Designing an antibody against a putative gamma-glutamylcyclotransferase

The target is a putative gamma-glutamylcyclotransferase from Saccharophagus degradans.

Target sequence: MSKHIFTYGSLMFAPVWRGIVDGKYRHLSAAATGIKRVKIVGQSASESYPVAFRHPSAPWLTGQLYLNVEPSDLQKLDAFEGSYYQRETIQVIADGTPYQADIYLLKRQYLHLATELPWSPQDFERDHLEAFIREYSPA

Starting antibody Fv, numbered sequentially along each chain: VH: EVKLVESGGDLVKPGGSLKLSCAASGFTVSDYAMSWVRQTPDKRLEWVATIDDPVPEKYYPDSVKGRFTISRDNAKNTLYLQIDSLKSEDTAIYFCARNFQSAFLGYWGQGTSVTVSS VL: DIVMTQSPATLSVTPGDRVSLSCRASQTGNSVVHWYQQKSHESPRLLIKFNNKLVSGIPSRFSGSGSGSDFTLSINSVEPEDVGVYYCQNNDGGILTFGGGTKLEIK

Predicted complex (target, then binder):
């Protein structure tokens, strides 16, 4: 079954998304409440990917909502995110309209890996995006 | 430039032990999941160990669990594979490789040859 | 676990031929595969990721297709330099599984 996917990290960026999925999907800026995005422990200063988890007091989290993602592309996204994350359904708001969308959240057993350090999409785009994209195209 | 260089392969007798090394350059070994994959004489590829990142959990197939130990020395930027209780079926070329998250192996070393013979 | 079955074991072709190499996962609907090429006396190298995404620098004559449990690597016009063994690979929960390989030969 197809699903809406709410992205909050590297998948927000078109070159990363297109490197994984095949289909073309409409996407919107969207926001979620009760979801906190931070850096994960153990990363060097040169690494930049986030984790997210449920947190009732979290401020609204802005991300990208991809509509009606097909099952074959969901399988690719699941493979990309790997074993630390579980895909869960949340409500997000895009242009005033609520959507039920799946999000990749840090598994409960790994919550201790979350830091208090905020993850910035702007910092990622400026400092890490090009290197991240190169990693998908090893020499 | 990412580079992986394995060493430590040898001719050993059954029951023996061997420690393989993989010297990494162009990246910090502790920033990535790293794997060992062996190629047996029939050209089949068999994954034998992964050490994950950022939590260095270790994964092995049942065929080697209890005999193989993956580890790393971050100060030397080196990955290791300790192989104990060697069997003839462990004869293979052993490659180290860098994982891209949980998906694929993007960089491979040249391999080191292990032969187990009585 | 997942068993990755490749066929045929050996494929002998003439340069310019279009060829297809098959990879089948033992579990239906959950597999994503990556493809590697290994030339004689070399280590494997990644060709295709996530079923059908060509790695930068790999010639456009290579392509991948399939989803679920059935996957295909295609070479639309085989060149002599393509001789080697081709492997598919899945990662399921940290367990990496390779197919048995398909040897591509030129007549």
């Amino acid at each position: 079954m197809s699903k809406h996917i709410f992205t909050y990290g590297s998948l927000m960026f078109a070159p990363v998304w297109r490197g994984i999925v095949d289909g073309k999907y409409r996407h919107l800026s969207a926001a979620a409440t009760g979801i906190k995005r931070v850096k994960i422990v153990g990363q060097s200063a040169s690494e930049s990917y986030p984790v997210a988890f449920r947190h009732p007091s979290a401020p609204w989290l802005t991300g990208q909502l991809y509509l009606n993602v097909e099952p074959s592309d969901l399988q690719k996204l699941d493979a990309f995110e790997g074993s630390y994350y579980q895909r869960e359904t949340i409500q997000v708001i895009a242009d005033g309209t609520p959507y039920q969308a799946d999000i990749y959240l840090l598994k409960r057993q790994y919550l201790h890996l979350a830091t208090e350090l905020p993850w910035s999409p702007q910092d990622f785009e400026r400092d890490h995006l090009e290197a991240f994209i190169r990693e998908y195209s090893p020499a | 430039e990412v580079k992986l260089v394995e060493s430590g392969g040898d001719l050993v007798k059954p029951g023996g032990s061997l420690k393989l090394s993989c010297a990494a350059s162009g990246f910090t070994v502790s920033d990535y999941a790293m794997s060992w994959v062996r190629q047996t004489p029939d050209k089949r590829l068999e994954w034998v160990a992964t050490i994950d990142d950022p939590v260095p959990e270790k994964y092995y197939p049942d065929s080697v669990k209890g005999r193989f130990t993956i580890s790393r020395d971050n100060a030397k930027n080196t990955l290791y594979l300790q192989i104990d209780s060697l069997k003839s079926e462990d004869t293979a070329i052993y490659f180290c490789a860098r994982n891209f998250q949980s998906a694929f192996l993007g960089y491979w070393g040249q391999g080191t040859s292990v032969t187990v013979s009585s | 676990d997942i068993v990755m079955t490749q066929s045929p074991a050996t494929l002998s072709v003439t340069p310019g031929d279009r060829v297809s190499l098959s990879c089948r996962a033992s579990q239906t609907g959950n597999s994503v595969v990556h493809w590697y090429q290994q030339k004689s006396h070399e280590s494997p190298r990644l060709l295709i990721k996530f079923n059908n995404k060509l790695v930068s620098g790999i010639p456009s004559r290579f392509s991948g297709s399939g989803s679920g449990s059935d996957f295909t690597l295609s070479i639309n016009s085989v060149e002599p330099e393509d001789v080697g063994v081709y492997y598919c690979q899945n990662n399921d929960g940290g367990i990496l599984t390779f197919g048995g390989g398909t040897k591509l030969e030129i007549k």

All structures and effects on binding here are computed predictions, not measurements.

1. Is heavy-chain R98Y/A103L bad news for binding? Prediction: yes, it binds worse. In the starting design, CDR-H3 Arg98 forms a salt bridge with the target's Glu135, and Ala103 just grazes the target's Ala79. The variant cannot be placed reliably on the target, so its contacts are unknown. Losing the charge pair or crowding in a leucine could be responsible. The starting design remains the running best.

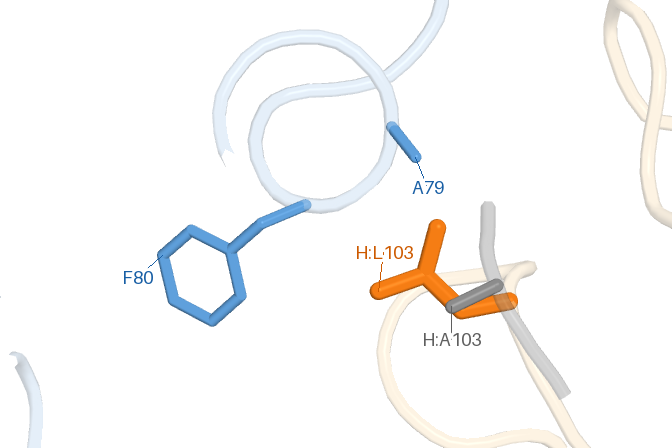
Heavy-chain A103L near the target's Ala79 and Phe80, with the old side chain gray, the new one orange and target residues blue. Throughout, dashed lines are the polar contacts of just the one model drawn; the text counts only contacts that most of the models share.

2. Is the heavy-chain Q101K/light-chain G94N variant worth pursuing? Prediction: yes, it binds better. In CDR-H3, Gln101 rests against the target's Phe80, and Lys101 keeps that contact while also reaching Glu81. In CDR-L3, Asn94 brushes the target's Ser83, where glycine had no stable partner. Heavy-chain Asp53 also loses an unfavorable closeness to the target's Glu47. A long, positive side chain plausibly suits a spot beside a glutamate, but neither change is tested alone. Both carry forward.

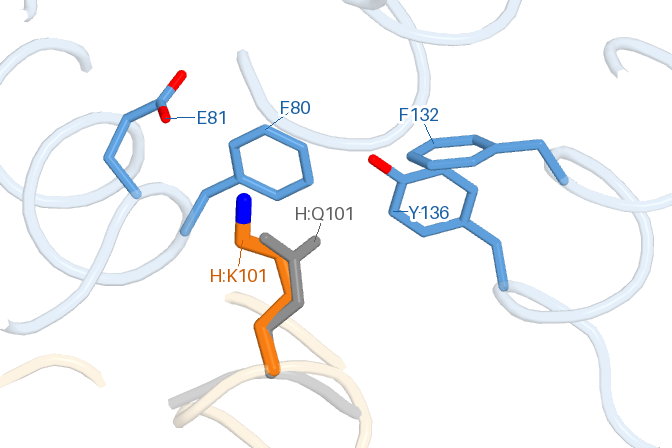
Heavy-chain Q101K with the target's Phe80, Glu81, Phe132 and Tyr136.

3. Does light-chain N52S bring stronger binding than the running best? Prediction: yes, binding strengthens. In CDR-L2, Asn52 hydrogen-bonds to the target's Asp22 and Lys76. Serine keeps only the Asp22 bond, and light-chain Leu46 loses contact with the target's Pro138. These losses do not explain the gain, though a small hydroxyl may simply fit more comfortably beside Asp22. Ser52 joins the running best.

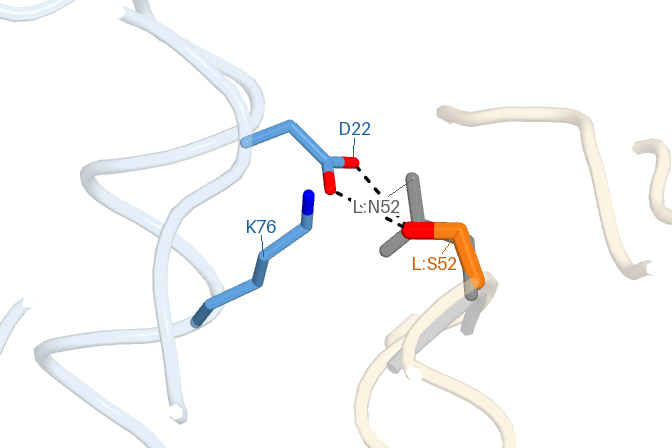
Light-chain N52S with the target's Asp22 and Lys76.

4. Does heavy-chain D52T/light-chain N51Q enhance affinity, reduce it or leave it alone? Prediction: affinity stays about the same. In CDR-H2, Asp52 hydrogen-bonds to the target's Tyr84, which threonine only skims. In CDR-L2, Gln51 likewise has a fainter contact with the target's Lys76 than Asn51 does. New contacts elsewhere may compensate, including hydrogen bonds from heavy-chain Tyr32 and Glu57 to the target's Glu135 and Tyr110, respectively. Neither change is kept.

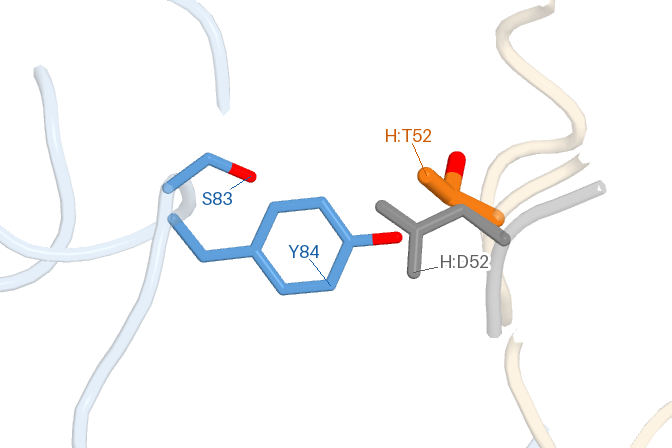
Heavy-chain D52T with the target's Ser83 and Tyr84.

5. True or false: heavy-chain D31S/D52S would outperform the running best. Prediction: false, the two roughly tie. Each serine preserves the hydrogen bond of the aspartate it replaces, to the target's Ser44 from CDR-H1 position 31 and to the target's Tyr84 from position 52. Heavy-chain Glu57 again gains a bond to the target's Tyr110. Negative charge seems dispensable at both positions, since a neutral hydroxyl can do the same job. The running best is unchanged.

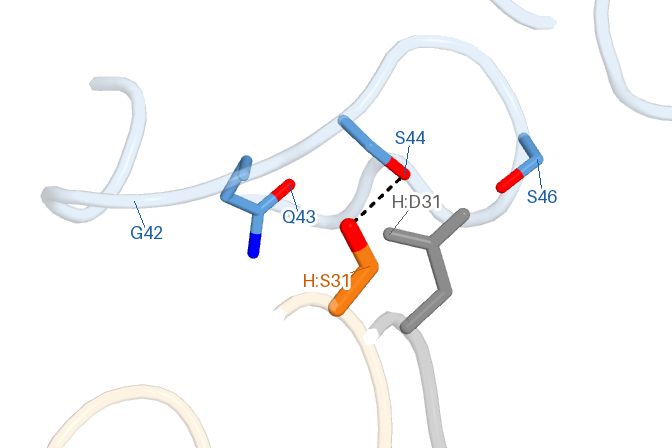
Heavy-chain D31S with the target's Gly42, Gln43, Ser44 and Ser46.

6. True or false: relative to the running best, heavy-chain Y32K/light-chain K53Y would favor binding. Prediction: false, it strongly disfavors binding. In CDR-H1, Lys32 forms salt bridges with the target's Glu47 and Glu135, where tyrosine hardly reached Glu135. In CDR-L2, however, Lys53 had a salt bridge with the target's Asp22 and hydrogen bonds to the backbone of Arg18 and Val21. Tyr53 merely lies against Arg18 and Gly19. Losing that polar network probably outweighs the new charge pairs, although the changes are not separated here. Both are dropped.

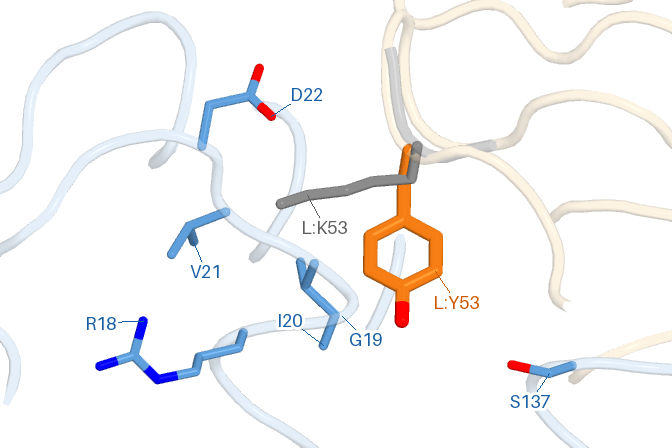
Light-chain K53Y with the target's Arg18 through Asp22 and Ser137.

7. Would heavy-chain Y32H/V55I be bad news for binding? Prediction: no, it is neither good nor bad. His32 turns tyrosine's faint contact with the target's Glu135 into a hydrogen bond. In CDR-H2, Ile55 keeps valine's backbone hydrogen bond to the target's Tyr84 and its contact with Leu113, but no longer nestles against Tyr84. The swap is conservative, and the small gains and losses may cancel. The running best stands.

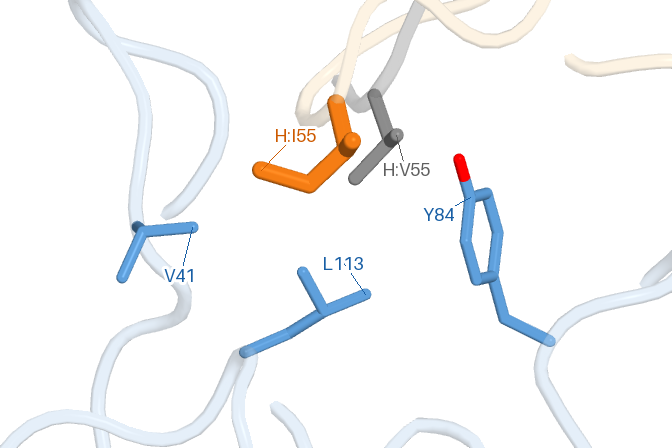
Heavy-chain V55I with the target's Val41, Tyr84 and Leu113.

8. Is the light-chain K53N variant worth pursuing? Prediction: no, it binds worse. Asparagine hydrogen-bonds to the backbone of the target's Gly19, but gives up lysine's bonds to Arg18 and Val21 and its salt bridge with Asp22. Elsewhere, light-chain Lys49 loses its bond to the target's Tyr136 backbone, while heavy-chain Tyr32 gains one to Glu135. Like tyrosine, asparagine lacks the flexible, positively charged tip that seems to suit this helix end and its neighboring aspartate. Lys53 stays.

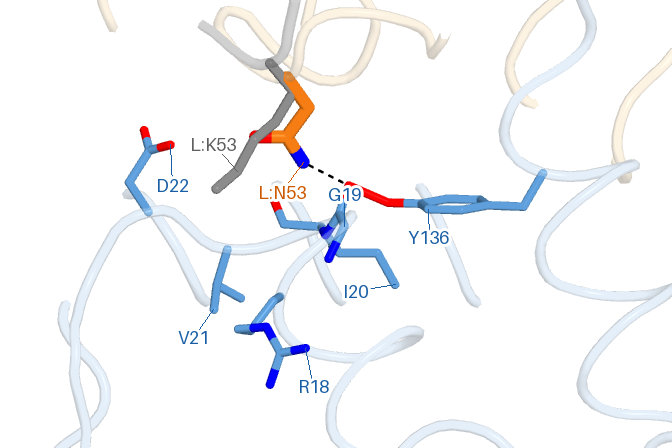
Light-chain K53N with the target's Arg18 through Asp22 and Tyr136.

9. Does heavy-chain G106L/light-chain S52K give stronger binding than the running best? Prediction: no, binding weakens. In CDR-H3, Leu106 reaches the target's Glu135 and Pro138, where glycine made no lasting contact. Lys52 leans against the target's Asp22, but loses serine's hydrogen bond and forms no salt bridge in return. That lost bond, or the loss of glycine's flexibility, may be the cost. Neither change carries forward.

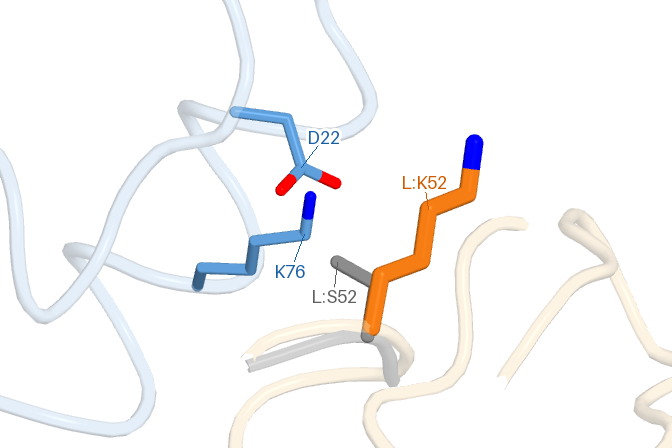
Light-chain S52K with the target's Asp22 and Lys76.

10. Is heavy-chain K101I/light-chain F50D affinity-enhancing, affinity-reducing or neutral? Prediction: strongly affinity-reducing. In the running best, Lys101 lies along the target's Phe80 and Glu81, and CDR-L2 Phe50 sits against the target's Ile20, Lys76, Phe80 and Tyr136. The variant has no trustworthy modelled placement. A charged aspartate is probably a poor substitute for a ring on this largely hydrophobic patch, though the branched Ile101 could also contribute. Both changes are discarded.

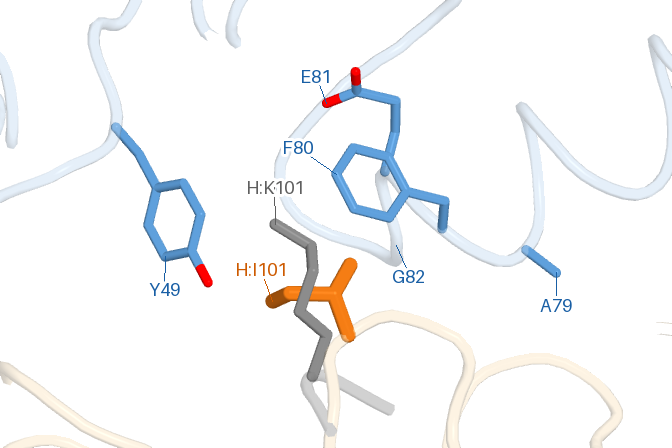
Heavy-chain K101I, with the variant laid onto the earlier design's pose, beside the target's Tyr49 and Ala79 through Gly82.

11. True or false: light-chain N51R would outperform the running best. Prediction: false, it underperforms. Asn51 rests against the target's Lys76. Arginine keeps that contact and adds a hydrogen bond to the target's Gln75, while light-chain Val55 picks up the target's Ser137. But the change also puts a positive charge close to Lys76, and the repulsion likely costs more than the additions earn. Asn51 is retained.

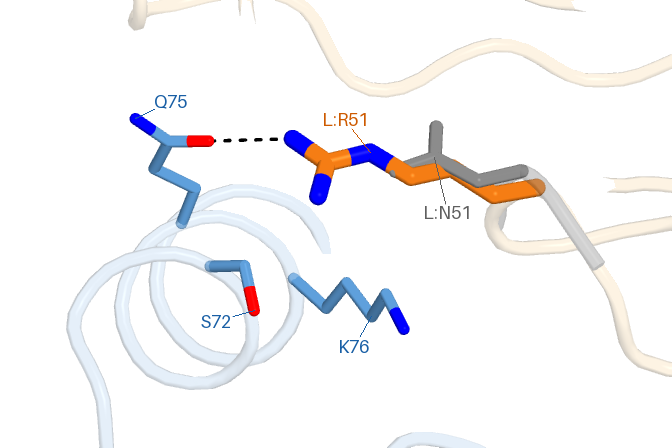
Light-chain N51R with the target's Ser72, Gln75 and Lys76.

12. True or false: heavy-chain Y107L/light-chain F50G would favor binding over the running best. Prediction: false, it greatly disfavors binding. CDR-H3 Tyr107 has no consistent target contact in the running best, whereas glycine at position 50 removes the whole ring that meets the target's Ile20, Lys76, Phe80 and Tyr136. The variant's position on the target is too uncertain to read contacts from. The missing ring is the likelier cause, though Tyr107 might help shape its own loop. The running best holds.

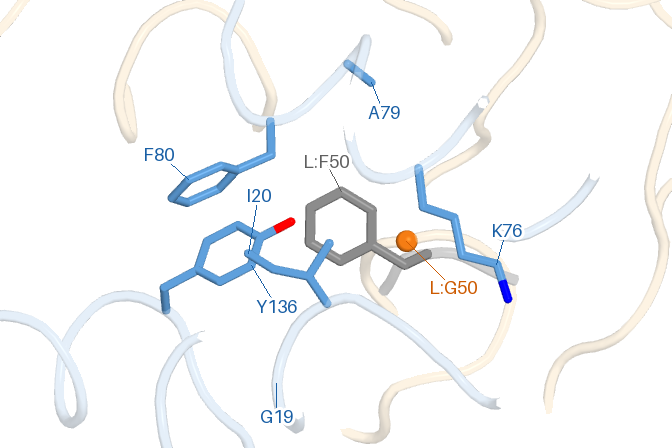
Light-chain F50G with the target's Gly19, Ile20, Lys76, Ala79, Phe80 and Tyr136.

13. Is heavy-chain S102Q bad news for binding? Prediction: no, it is good news. In CDR-H3, Ser102 only grazes the target's Ala79 and Gly82. Glutamine settles against Gly82 and Ser83 and hydrogen-bonds to both the backbone and side chain of Ser83. Its extra length apparently brings an amide within reach of this target loop. Elsewhere, heavy-chain Val55 meets the target's Tyr110, and light-chain Lys49 shifts its hydrogen bond from the target's Tyr136 backbone to that of Gly19. Gln102 carries forward.

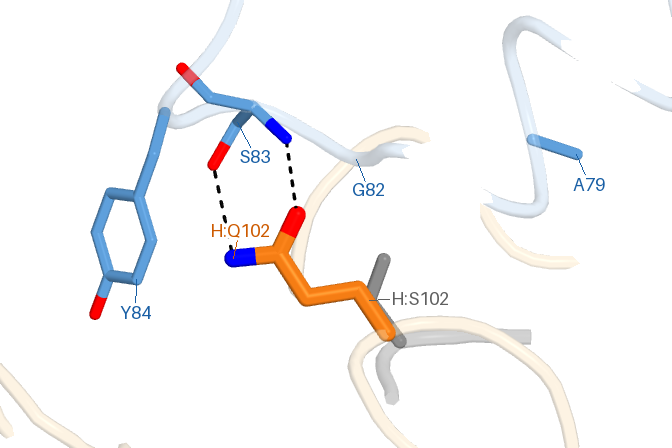
Heavy-chain S102Q with the target's Ala79, Gly82, Ser83 and Tyr84.

14. Is the light-chain F50S/V55W variant worth pursuing? Prediction: no, it binds far worse. Phe50 now covers the target's Ile20, Lys76, Ala79 and Phe80, while serine scarcely reaches Lys76. Also in CDR-L2, Trp55 trades valine's contacts with the target's Ser137 and Pro138 for Tyr136. Heavy-chain Lys101 and Gln102 find new contacts, but heavy-chain Phe100 loses the target's Phe80 and Phe132. Removing the ring or adding tryptophan's bulk may unsettle this aromatic cluster. Neither change is kept.

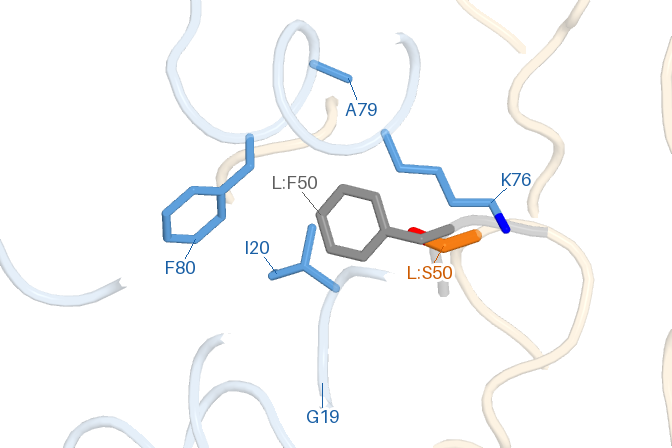
Light-chain F50S with the target's Gly19, Ile20, Lys76, Ala79 and Phe80.

15. Does light-chain K49S/F50Y bring stronger binding than the running best? Prediction: yes, stronger binding results. Framework Lys49 hydrogen-bonds to the target's Gly19 backbone and touches Tyr136, and serine gives up both. Tyr50 keeps an aromatic ring against the target's Ile20, Lys76 and Phe80, though no longer Ala79. Heavy-chain Val55 also loses the target's Tyr110. The contacts do not explain the improvement, and neither change can be credited alone. Both are kept.

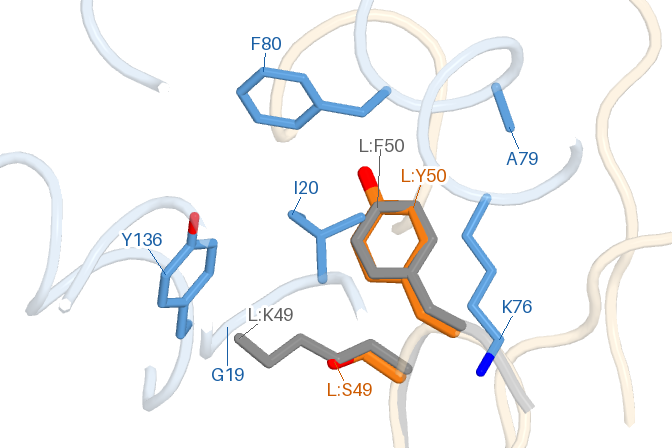
Light-chain K49S/F50Y with the target's Gly19, Ile20, Lys76, Ala79, Phe80 and Tyr136.

The best design overall carries heavy-chain Q101K/S102Q and light-chain K49S/F50Y/N52S/G94N. It is predicted to bind far better than the starting design, with a confidently modelled interface.

Final sequence: VH: EVKLVESGGDLVKPGGSLKLSCAASGFTVSDYAMSWVRQTPDKRLEWVATIDDPVPEKYYPDSVKGRFTISRDNAKNTLYLQIDSLKSEDTAIYFCARNFKQAFLGYWGQGTSVTVSS VL: DIVMTQSPATLSVTPGDRVSLSCRASQTGNSVVHWYQQKSHESPRLLISYNSKLVSGIPSRFSGSGSGSDFTLSINSVEPEDVGVYYCQNNDGNILTFGGGTKLEIK

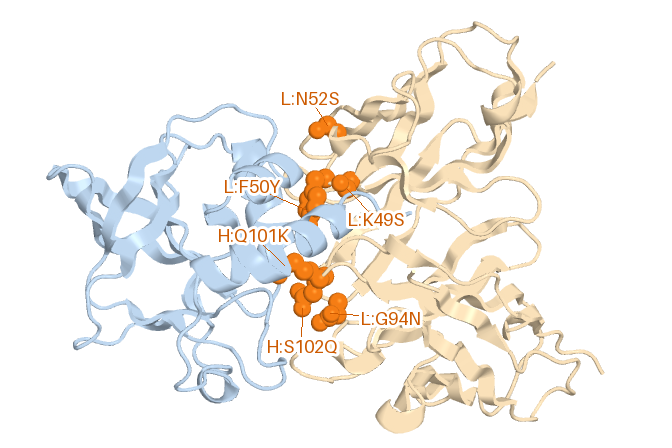
The whole final complex, with the target pale blue, the binder pale orange and side chains that differ from the start as orange spheres.

So what does this target want? The predictions favor an interface carried mainly by CDR-L2 and CDR-H3. On the light chain, that means an aromatic ring at position 50 against the target's Ile20, Lys76 and Phe80, a small hydroxyl at 52 for Asp22, and lysine at 53 for Asp22 and the nearby backbone.

On the heavy chain, they favor glutamine at 102 to reach the target's Ser83. The best design also keeps Arg98 paired with the target's Glu135, the untested Phe100 among Phe80, Phe132 and Tyr136, and Lys101 along Phe80. Heavy-chain positions 31, 52 and 55 appear to tolerate conservative swaps.

The predictions argue against replacing light-chain Lys53, putting a positive charge at light-chain 51 beside the target's Lys76, or losing the ring at light-chain 50, although that loss always comes with a second change. Added contacts alone are a poor guide, since a new salt bridge or hydrogen bond can accompany weaker predicted binding when it comes with repulsion or the loss of a well-fitted side chain.